# Reading a Nanobody Interface on a Helical, Acid-Rimmed Target

The target is a plasmid stabilization system protein from Eubacteriales. The site poses a mixed chemical problem. Its helices present a greasy stretch of leucine, methionine and valine, but asparagines and acidic residues surround it, and a strand edge adds another acid. A binder has to cover the greasy part without stranding polar groups, and it has to manage the negative charge at the rim.

The binder is a nanobody, which meets its target mainly through three loops, CDR1, CDR2 and CDR3. Residues are numbered sequentially along each chain as shown, not by an antibody scheme.

Target sequence: MYQVDISPSANHILNMYTDFCVRDNGMECALRLLDSYDEKISFLEMQPKIGCSRLKYIPDKYRVLNFWPHLWFVFQIYEDSQVVKIEYIIDDRQNYGPFLR

Starting nanobody: QVQLVESGGGLVQAGGSLRLSCVVSGSIFDVKLMGWYRQAPGKQRELVAAIINDRHIYYVDSVKGRFTISKDNAKKTVYLQMNSLKPEDTADYFCNLKFQDRHIERVWGQGTQVTVSS

This is the structural model for those sequences.
């Protein structure tokens, strides 16, 4: 079972999209977003290597996992410490290629 | 390990008030969601009130204007002030937290029973 850590940058993006849900779609949207987030965190704790998708513009060292429409965890697995580190959350409607290394 | 202990429930007549407390054995900074849930016999657990991102406050429609959620960071406590209580508010009440940097939202306390007589 892996420990899942979220970077400050990724956590900020999660907070931002939670706020957008409240503003644009109401509290129920925010509640559903947080539930989907938790479900996928639980998945990463158990099976971080299974079911990972690819996004064309993401460097090969990262794995990606969709947790909400258009939103993806961008993460790495550190086997020695049994840690999954979520480095970024990205919106697939935006171009991140030049900014991720 | 985070522990949650609810208290403040009891038997109260309709129209009365109760204040529930949830004491947390950890920091309540950086909490994504602080929620009060209730479960009546034979029914599914429902979210009653929540604080999201430390700024957005949710209430289920049946309690709006009667219930108030709040927190005290120094005491590591989340409160639910329940006014104008109705028999349909009778349930076991539970708090639950979702932290930003750890996945512990599955931790539930034992709950506190609220019984509202007519």
């Amino acid at each position: 079972m892996y420990q899942v850590d979220i970077s400050p940058s990724a956590n900020h993006i999660l907070n931002m999209y939670t706020d957008f849900c409240v503003r644009d779609n109401g509290m129920e949207c925010a509640l559903r977003l947080l539930d989907s987030y938790d479900e996928k965190i639980s998945f990463l704790e158990m099976q971080p290597k299974i079911g990972c998708s690819r996004l064309k513009y993401i460097p090969d060292k990262y794995r990606v996992l969709n947790f909400w429409p258009h939103l993806w965890f961008v993460f790495q697995i550190y086997e020695d410490s049994q840690v999954v580190k979520i480095e970024y959350i990205i919106d697939d409607r935006q171009n991140y290629g030049p900014f991720l290394r | 390990q985070v522990q949650l202990v609810e208290s403040g429930g009891g038997l109260v007549q309709a129209g009365g008030s109760l204040r529930l407390s949830c004491v947390v054995s950890g920091s309540i900074f950086d909490v994504k969601l602080m929620g009060w849930y209730r479960q009546a016999p034979g029914k599914q657990r429902e979210l009653v009130a929540a604080i999201i991102n430390d700024r957005h406050i949710y209430y289920v429609d049946s309690v709006k204007g009667r219930f108030t959620i709040s927190k005290d960071n120094a005491k590591k406590t989340v409160y639910l002030q329940m006014n104008s209580l109705k028999p349909e508010d009778t349930a076991d009440y539970f708090c639950n937290l979702k932290f930003q940097d750890r996945h512990i939202e599955r931790v539930w306390g034992q709950g506190t029973q609220v019984t509202v007589s007519s």

Everything here, structures and binding outcomes alike, is computed rather than measured, and whether any of these designs binds in reality is unknown.

In the starting model, binder K32 lies over target L14 and L34 and hydrogen-bonds to N15. In CDR2, I52 covers M27 and L31, while N53, R55 and H56 all engage D19. In CDR3, K98 forms a salt bridge with D38, and R106 hydrogen-bonds to S42.

## CDR1 over the leucines

The first design changes one CDR1 residue, L33Y. It is predicted to be a loss for binding. In the starting model, binder L33 makes only slight contact with target L31 and L34. Y33 rests against both more fully, and I52 picks up L34 as well, so the contacts do not explain the loss. Tyrosine's extra bulk may cost more than its added contact returns. The starting nanobody remains the best design so far.

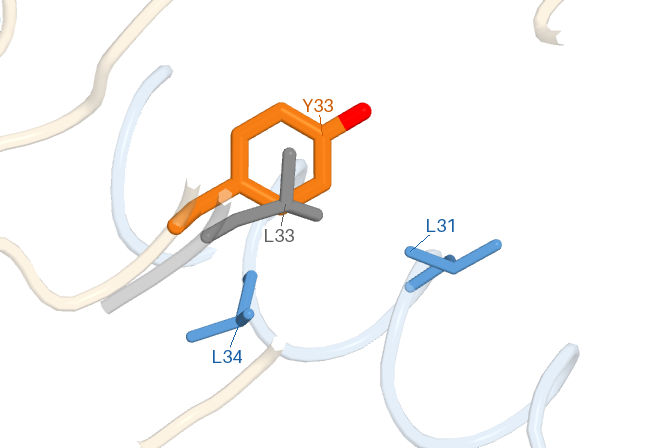
Close-up of L33Y with target residues L31 and L34; the old side chain is gray, the new one orange and the target blue. These views use one predicted model apiece and draw its polar contacts as dashes; the text counts only contacts that most of the models share.

## CDR2 beside D19

The next design is N53R, in CDR2. In silico, N53R should lower affinity for the target, and by a large margin. Binder N53 hydrogen-bonds to the side chain of D19 and to the backbone of N15. The model does not place R53 reliably, so its contacts cannot be compared. A positive charge near D19 sounds attractive, but arginine is much larger than asparagine, and size may be the problem. The mutation is dropped.

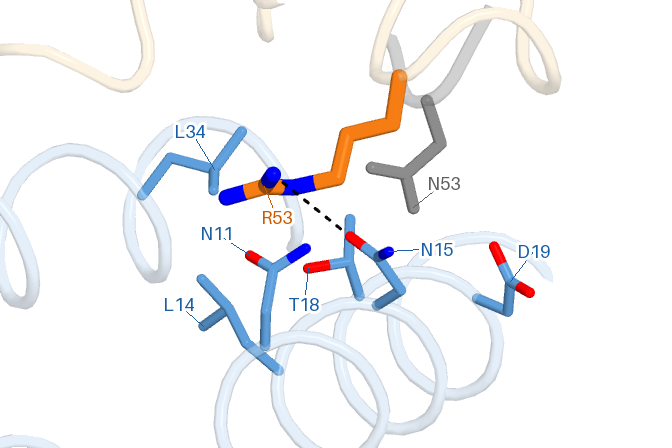
Close-up of N53R with target residues N11, L14, N15, T18, D19 and L34.

## The tip of CDR3

D101T replaces an acid in CDR3 with a small, neutral residue. My guess, from the computed result, is that D101T strengthens binding. D101 has only a marginal contact with target I6, and T101 has no steady contact at all, so the residue's own contacts do not explain the gain. The whole pose shifts: D30 now hydrogen-bonds to N11, Q100 to Y37, and L47 moves from L31 to M27. Shedding a negative charge opposite an acid-rich surface may help. D101T is carried forward.

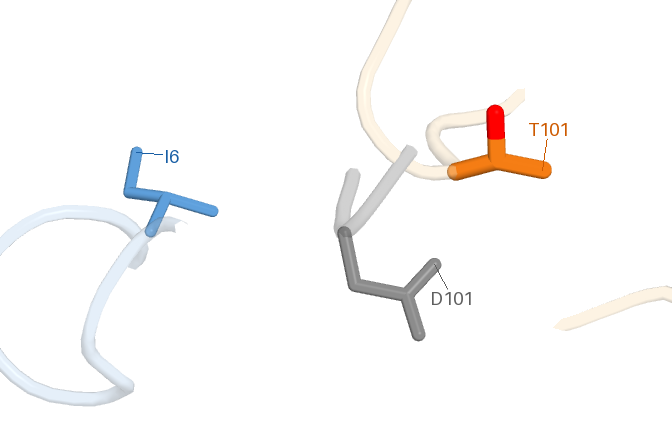
Close-up of D101T with target residue I6.

Next door, Q100T shortens a polar side chain. It is predicted to be binding-neutral. Q100 hydrogen-bonds to target N11 and Y37, whereas T100 only grazes them. R102 also loses its hydrogen bond to Q3, and H103 its contact with D38. With so much lost and so little changed, these contacts probably contribute little to the prediction. The best design so far keeps Q100.

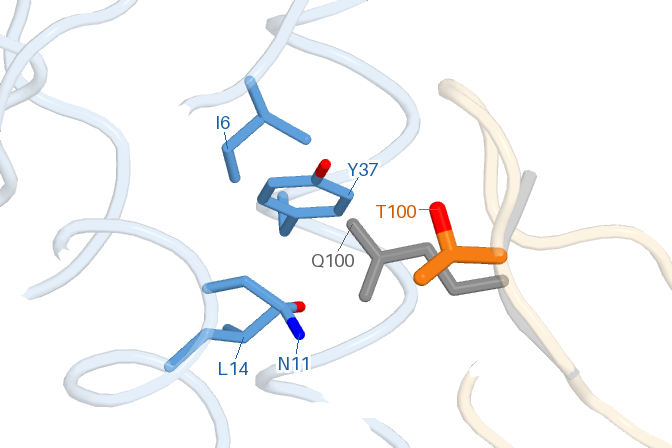
Close-up of Q100T with target residues I6, N11, L14 and Y37.

## CDR2 between D19 and M27

I52D puts an acid in the middle of CDR2. In silico, I52D should lower affinity for the target. In the best design so far, I52 lies against M27. D52 touches V22 instead and sits close to D19, which carries the same charge. N53 loses its hydrogen bonds to D19 and N15, and R55 loses its salt bridge with D19. Repulsion between the two acids is the likely reason. I52 stays.

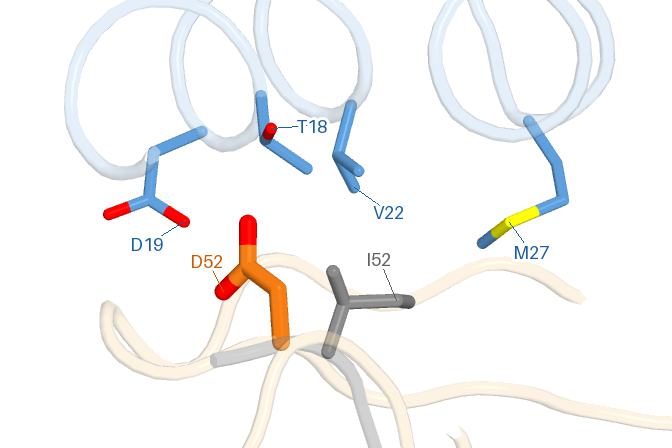
Close-up of I52D with target residues T18, D19, V22 and M27.

H56V swaps a polar ring for a small greasy side chain. My guess, again from the computed result, is that H56V strengthens binding. H56 hydrogen-bonds to D19 and lies against D19 and V22; V56 keeps the contact with both but gives up the hydrogen bond. A nonpolar side chain may simply suit V22 better. H56V joins D101T in the best design so far.

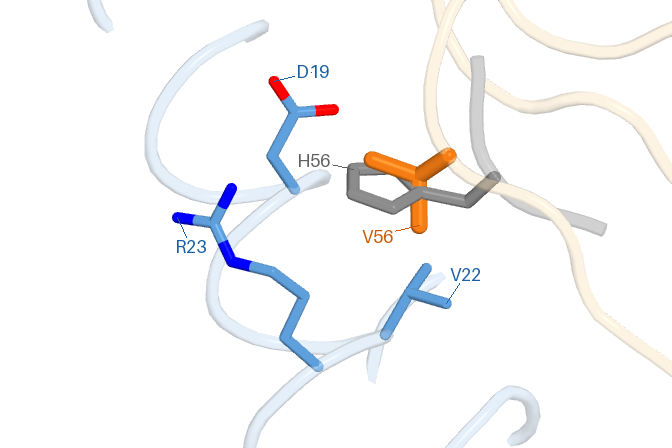
Close-up of H56V with target residues D19, V22 and R23.

I52T returns to position 52 with a small side chain that is polar but uncharged. It is predicted to be a gain for binding. I52 touches V22 and M27; T52 keeps V22, gives up M27 and hydrogen-bonds to D19. A50 now covers M27, while N53 loses its contacts with N15 and D19. Threonine can plausibly satisfy D19 without bringing a like charge of its own. I52T is carried forward too.

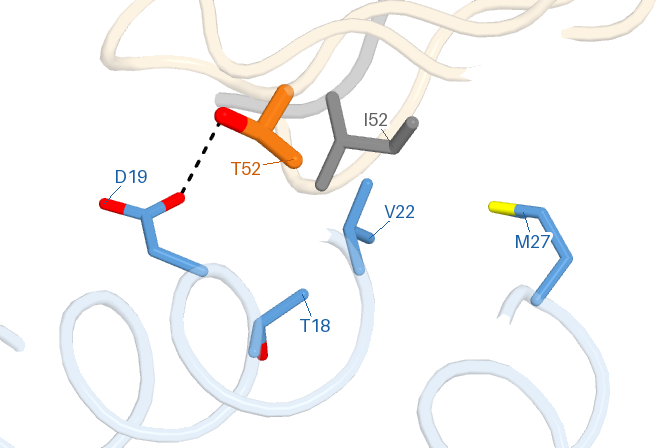
Close-up of I52T with target residues T18, D19, V22 and M27.

T52Y then tries a large aromatic ring at the same position. In silico, T52Y should lower affinity for the target, and substantially. On paper it gains contacts: Y52 reaches T18, V22, M27, A30 and L34, and hydrogen-bonds to T18. But its own bond to D19 is gone, K32 loses N11, and L33 and A50 both lose M27. The ring is probably too large for this spot and displaces its neighbors. T52 stays.

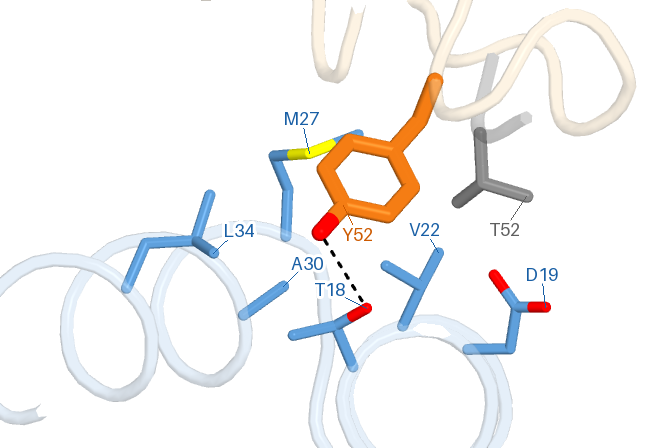
Close-up of T52Y with target residues T18, D19, V22, M27, A30 and L34.

## I104 and L33 on the greasy stretch

I104L, late in CDR3, exchanges one greasy residue for another of equal size. My guess, following the model, is that I104L weakens binding. I104 lies against L34, Y37 and D38, and its backbone hydrogen-bonds to D38. L104 keeps the backbone bond and two of the contacts but loses Y37. The two side chains differ only in shape, so a poorer fit beside Y37 is a reasonable inference. I104 is kept.

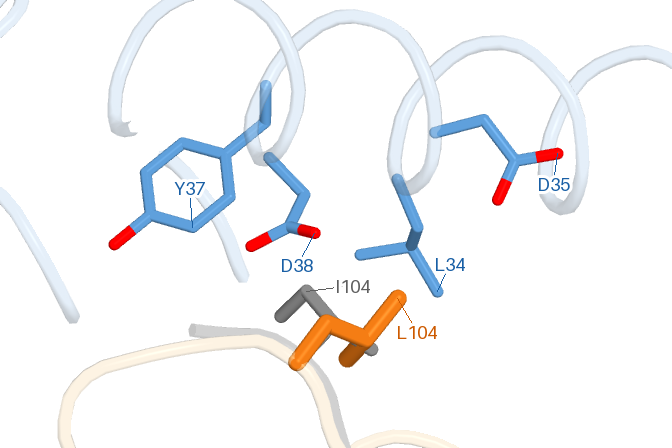
Close-up of I104L with target residues L34, D35, Y37 and D38.

L33I makes the same kind of exchange in CDR1. It is predicted to be binding-neutral. L33 touches M27 in the best design so far; I33 touches M27, T18 and L34. The extra contacts bring no visible benefit, perhaps because either greasy side chain of this size serves equally well here. L33 remains.

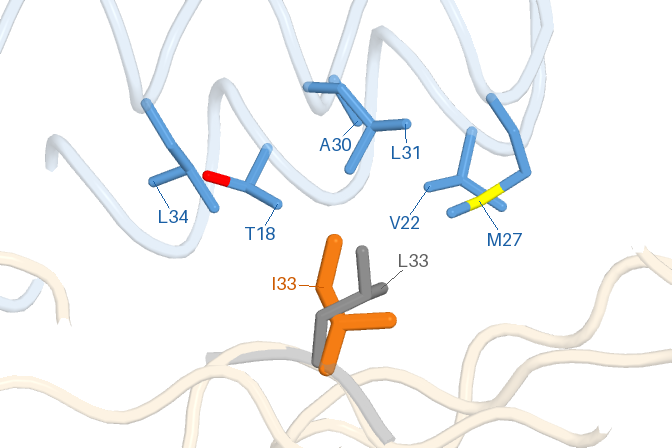
Close-up of L33I with target residues T18, M27, V22, A30, L31 and L34.

## R102 at the strand edge

R102K keeps the positive charge but changes the group that carries it. In silico, R102K should not alter affinity for the target. R102 hydrogen-bonds to Q3 and forms a salt bridge with D5, both on the strand edge. K102 makes neither contact and only brushes I41. The arginine's bonds look strong on paper, yet the prediction seems to give them little weight. R102 stays in the best design so far.

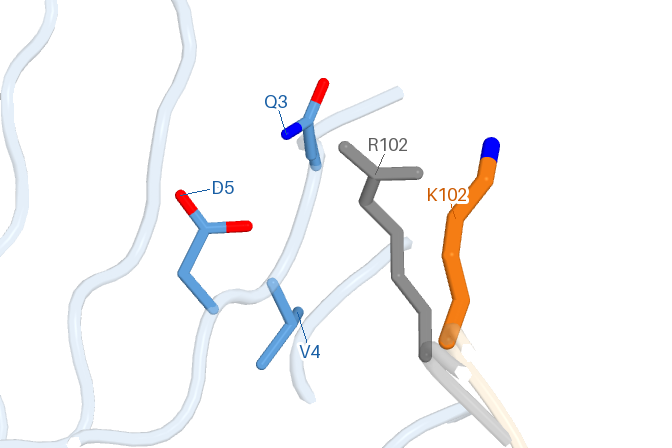
Close-up of R102K with target residues Q3, V4 and D5.

R102G goes further and removes the side chain altogether. My guess, from the computed result, is that R102G leaves binding unchanged. The contacts with Q3 and D5 disappear, while the backbone of G102 hydrogen-bonds to Y37 and L33 gains T18 and L34. These small gains may offset the loss. R102 is again retained.

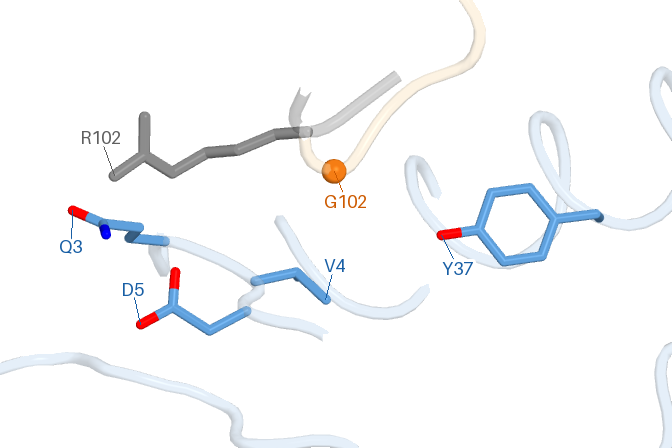
Close-up of R102G with target residues Q3, V4, D5 and Y37.

## The CDR2 edge and the base of CDR3

Y58W enlarges an aromatic ring at the far end of CDR2. It is predicted to be binding-neutral. Y58 rests against M27, and W58 does the same. With the one contact preserved, the extra ring area appears to add nothing. Y58 stays.

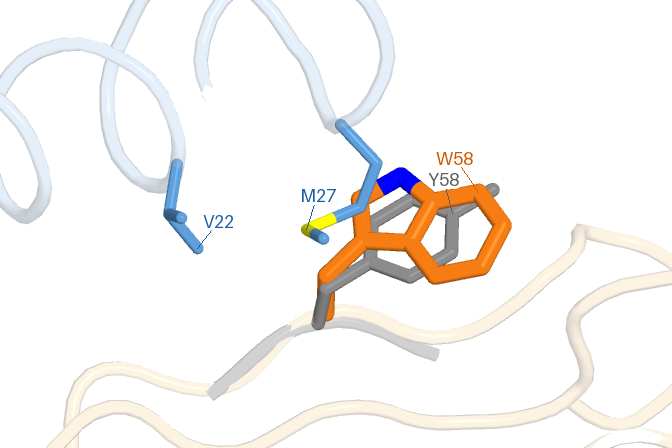
Close-up of Y58W with target residues V22 and M27.

V56S puts a small polar residue where H56V had placed a greasy one. In silico, V56S should lower affinity for the target. V56 touches D19, V22 and R23. S56 keeps V22 and gains a hydrogen bond to D19, but gives up R23. As with H56, a bond to D19 does not seem to make up for a less greasy side chain. V56 is kept.

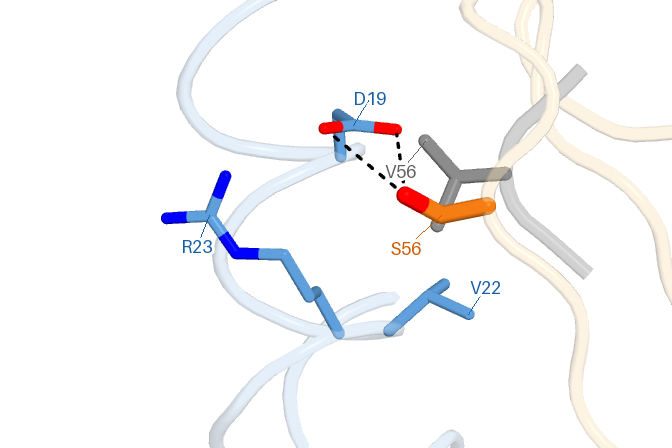
Close-up of V56S with target residues D19, V22 and R23.

I104Y places a bulky ring where I104L had tested only shape. My guess, following the model, is that I104Y weakens binding severely. Y104 keeps L34 and the backbone hydrogen bond to D38, but its side chain loses Y37 and D38, and Y58 loses M27. Tyrosine is probably too big for the space isoleucine fills. I104 stays.

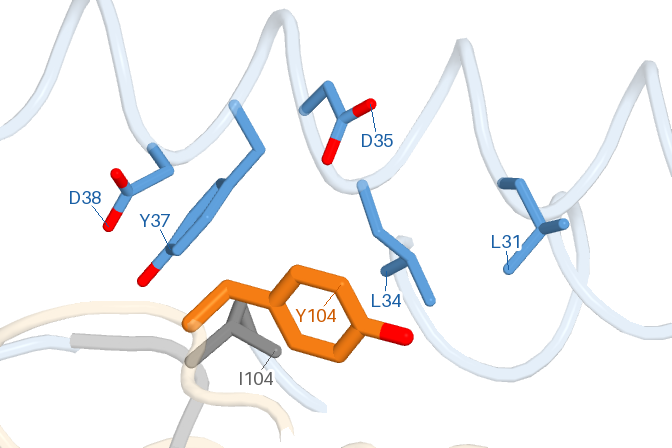
Close-up of I104Y with target residues L31, L34, D35, Y37 and D38.

Y58H replaces the tyrosine with a smaller, more polar ring. It is predicted to be binding-neutral. H58 still rests against M27, just as Y58 and W58 do, so any of these rings may be enough to cover it. The best design so far is unchanged.

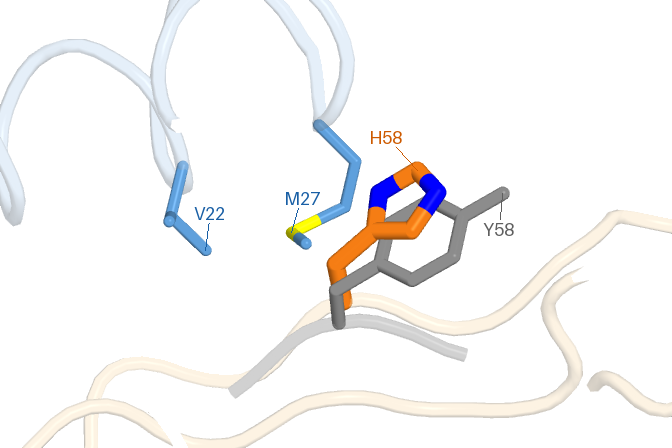
Close-up of Y58H with target residues V22 and M27.

## The best design as a whole

The best design overall carries D101T, H56V and I52T, and is predicted to bind far better than the starting nanobody.

Best nanobody: QVQLVESGGGLVQAGGSLRLSCVVSGSIFDVKLMGWYRQAPGKQRELVAAITNDRVIYYVDSVKGRFTISKDNAKKTVYLQMNSLKPEDTADYFCNLKFQTRHIERVWGQGTQVTVSS

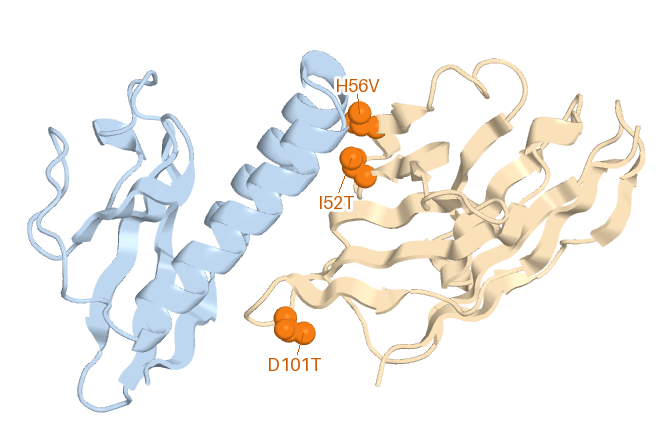
The whole complex, with the target in pale blue, the binder in pale orange and the side chains that differ from the start as orange spheres.

## What this target wants from a binder

The predictions favor a CDR2 that is compact and matched to its surroundings. Position 52, between D19 and V22, does best with a small, neutral, polar side chain: threonine beats isoleucine, aspartate brings like charge to D19, and tyrosine is worse still. Position 56, beside V22, favors valine over both histidine and serine, even though those two can hydrogen-bond to D19. At position 53, arginine is best avoided, though the model leaves the reason unclear.

In CDR3, position 104 carries much of the predicted interface and favors isoleucine, with both leucine and tyrosine costing affinity. Threonine is favored over aspartate at 101, though its contacts do not show why.

Other positions are more forgiving. Position 33 accepts leucine or isoleucine but not tyrosine. Position 58 accepts tyrosine, tryptophan or histidine over M27; no non-aromatic residue was tried there. Positions 100 and 102 tolerate losing their polar contacts, so a hydrogen bond or salt bridge in the model is no proof that the residue matters.

K32, K98, H103 and R106 also touch the target in the best design, with R106 forming a salt bridge to D35, but none was mutated, so their importance remains open. Overall, the predictions favor side chains that fit the greasy surface closely, and they warn against adding bulk at its center or a negative charge at position 52.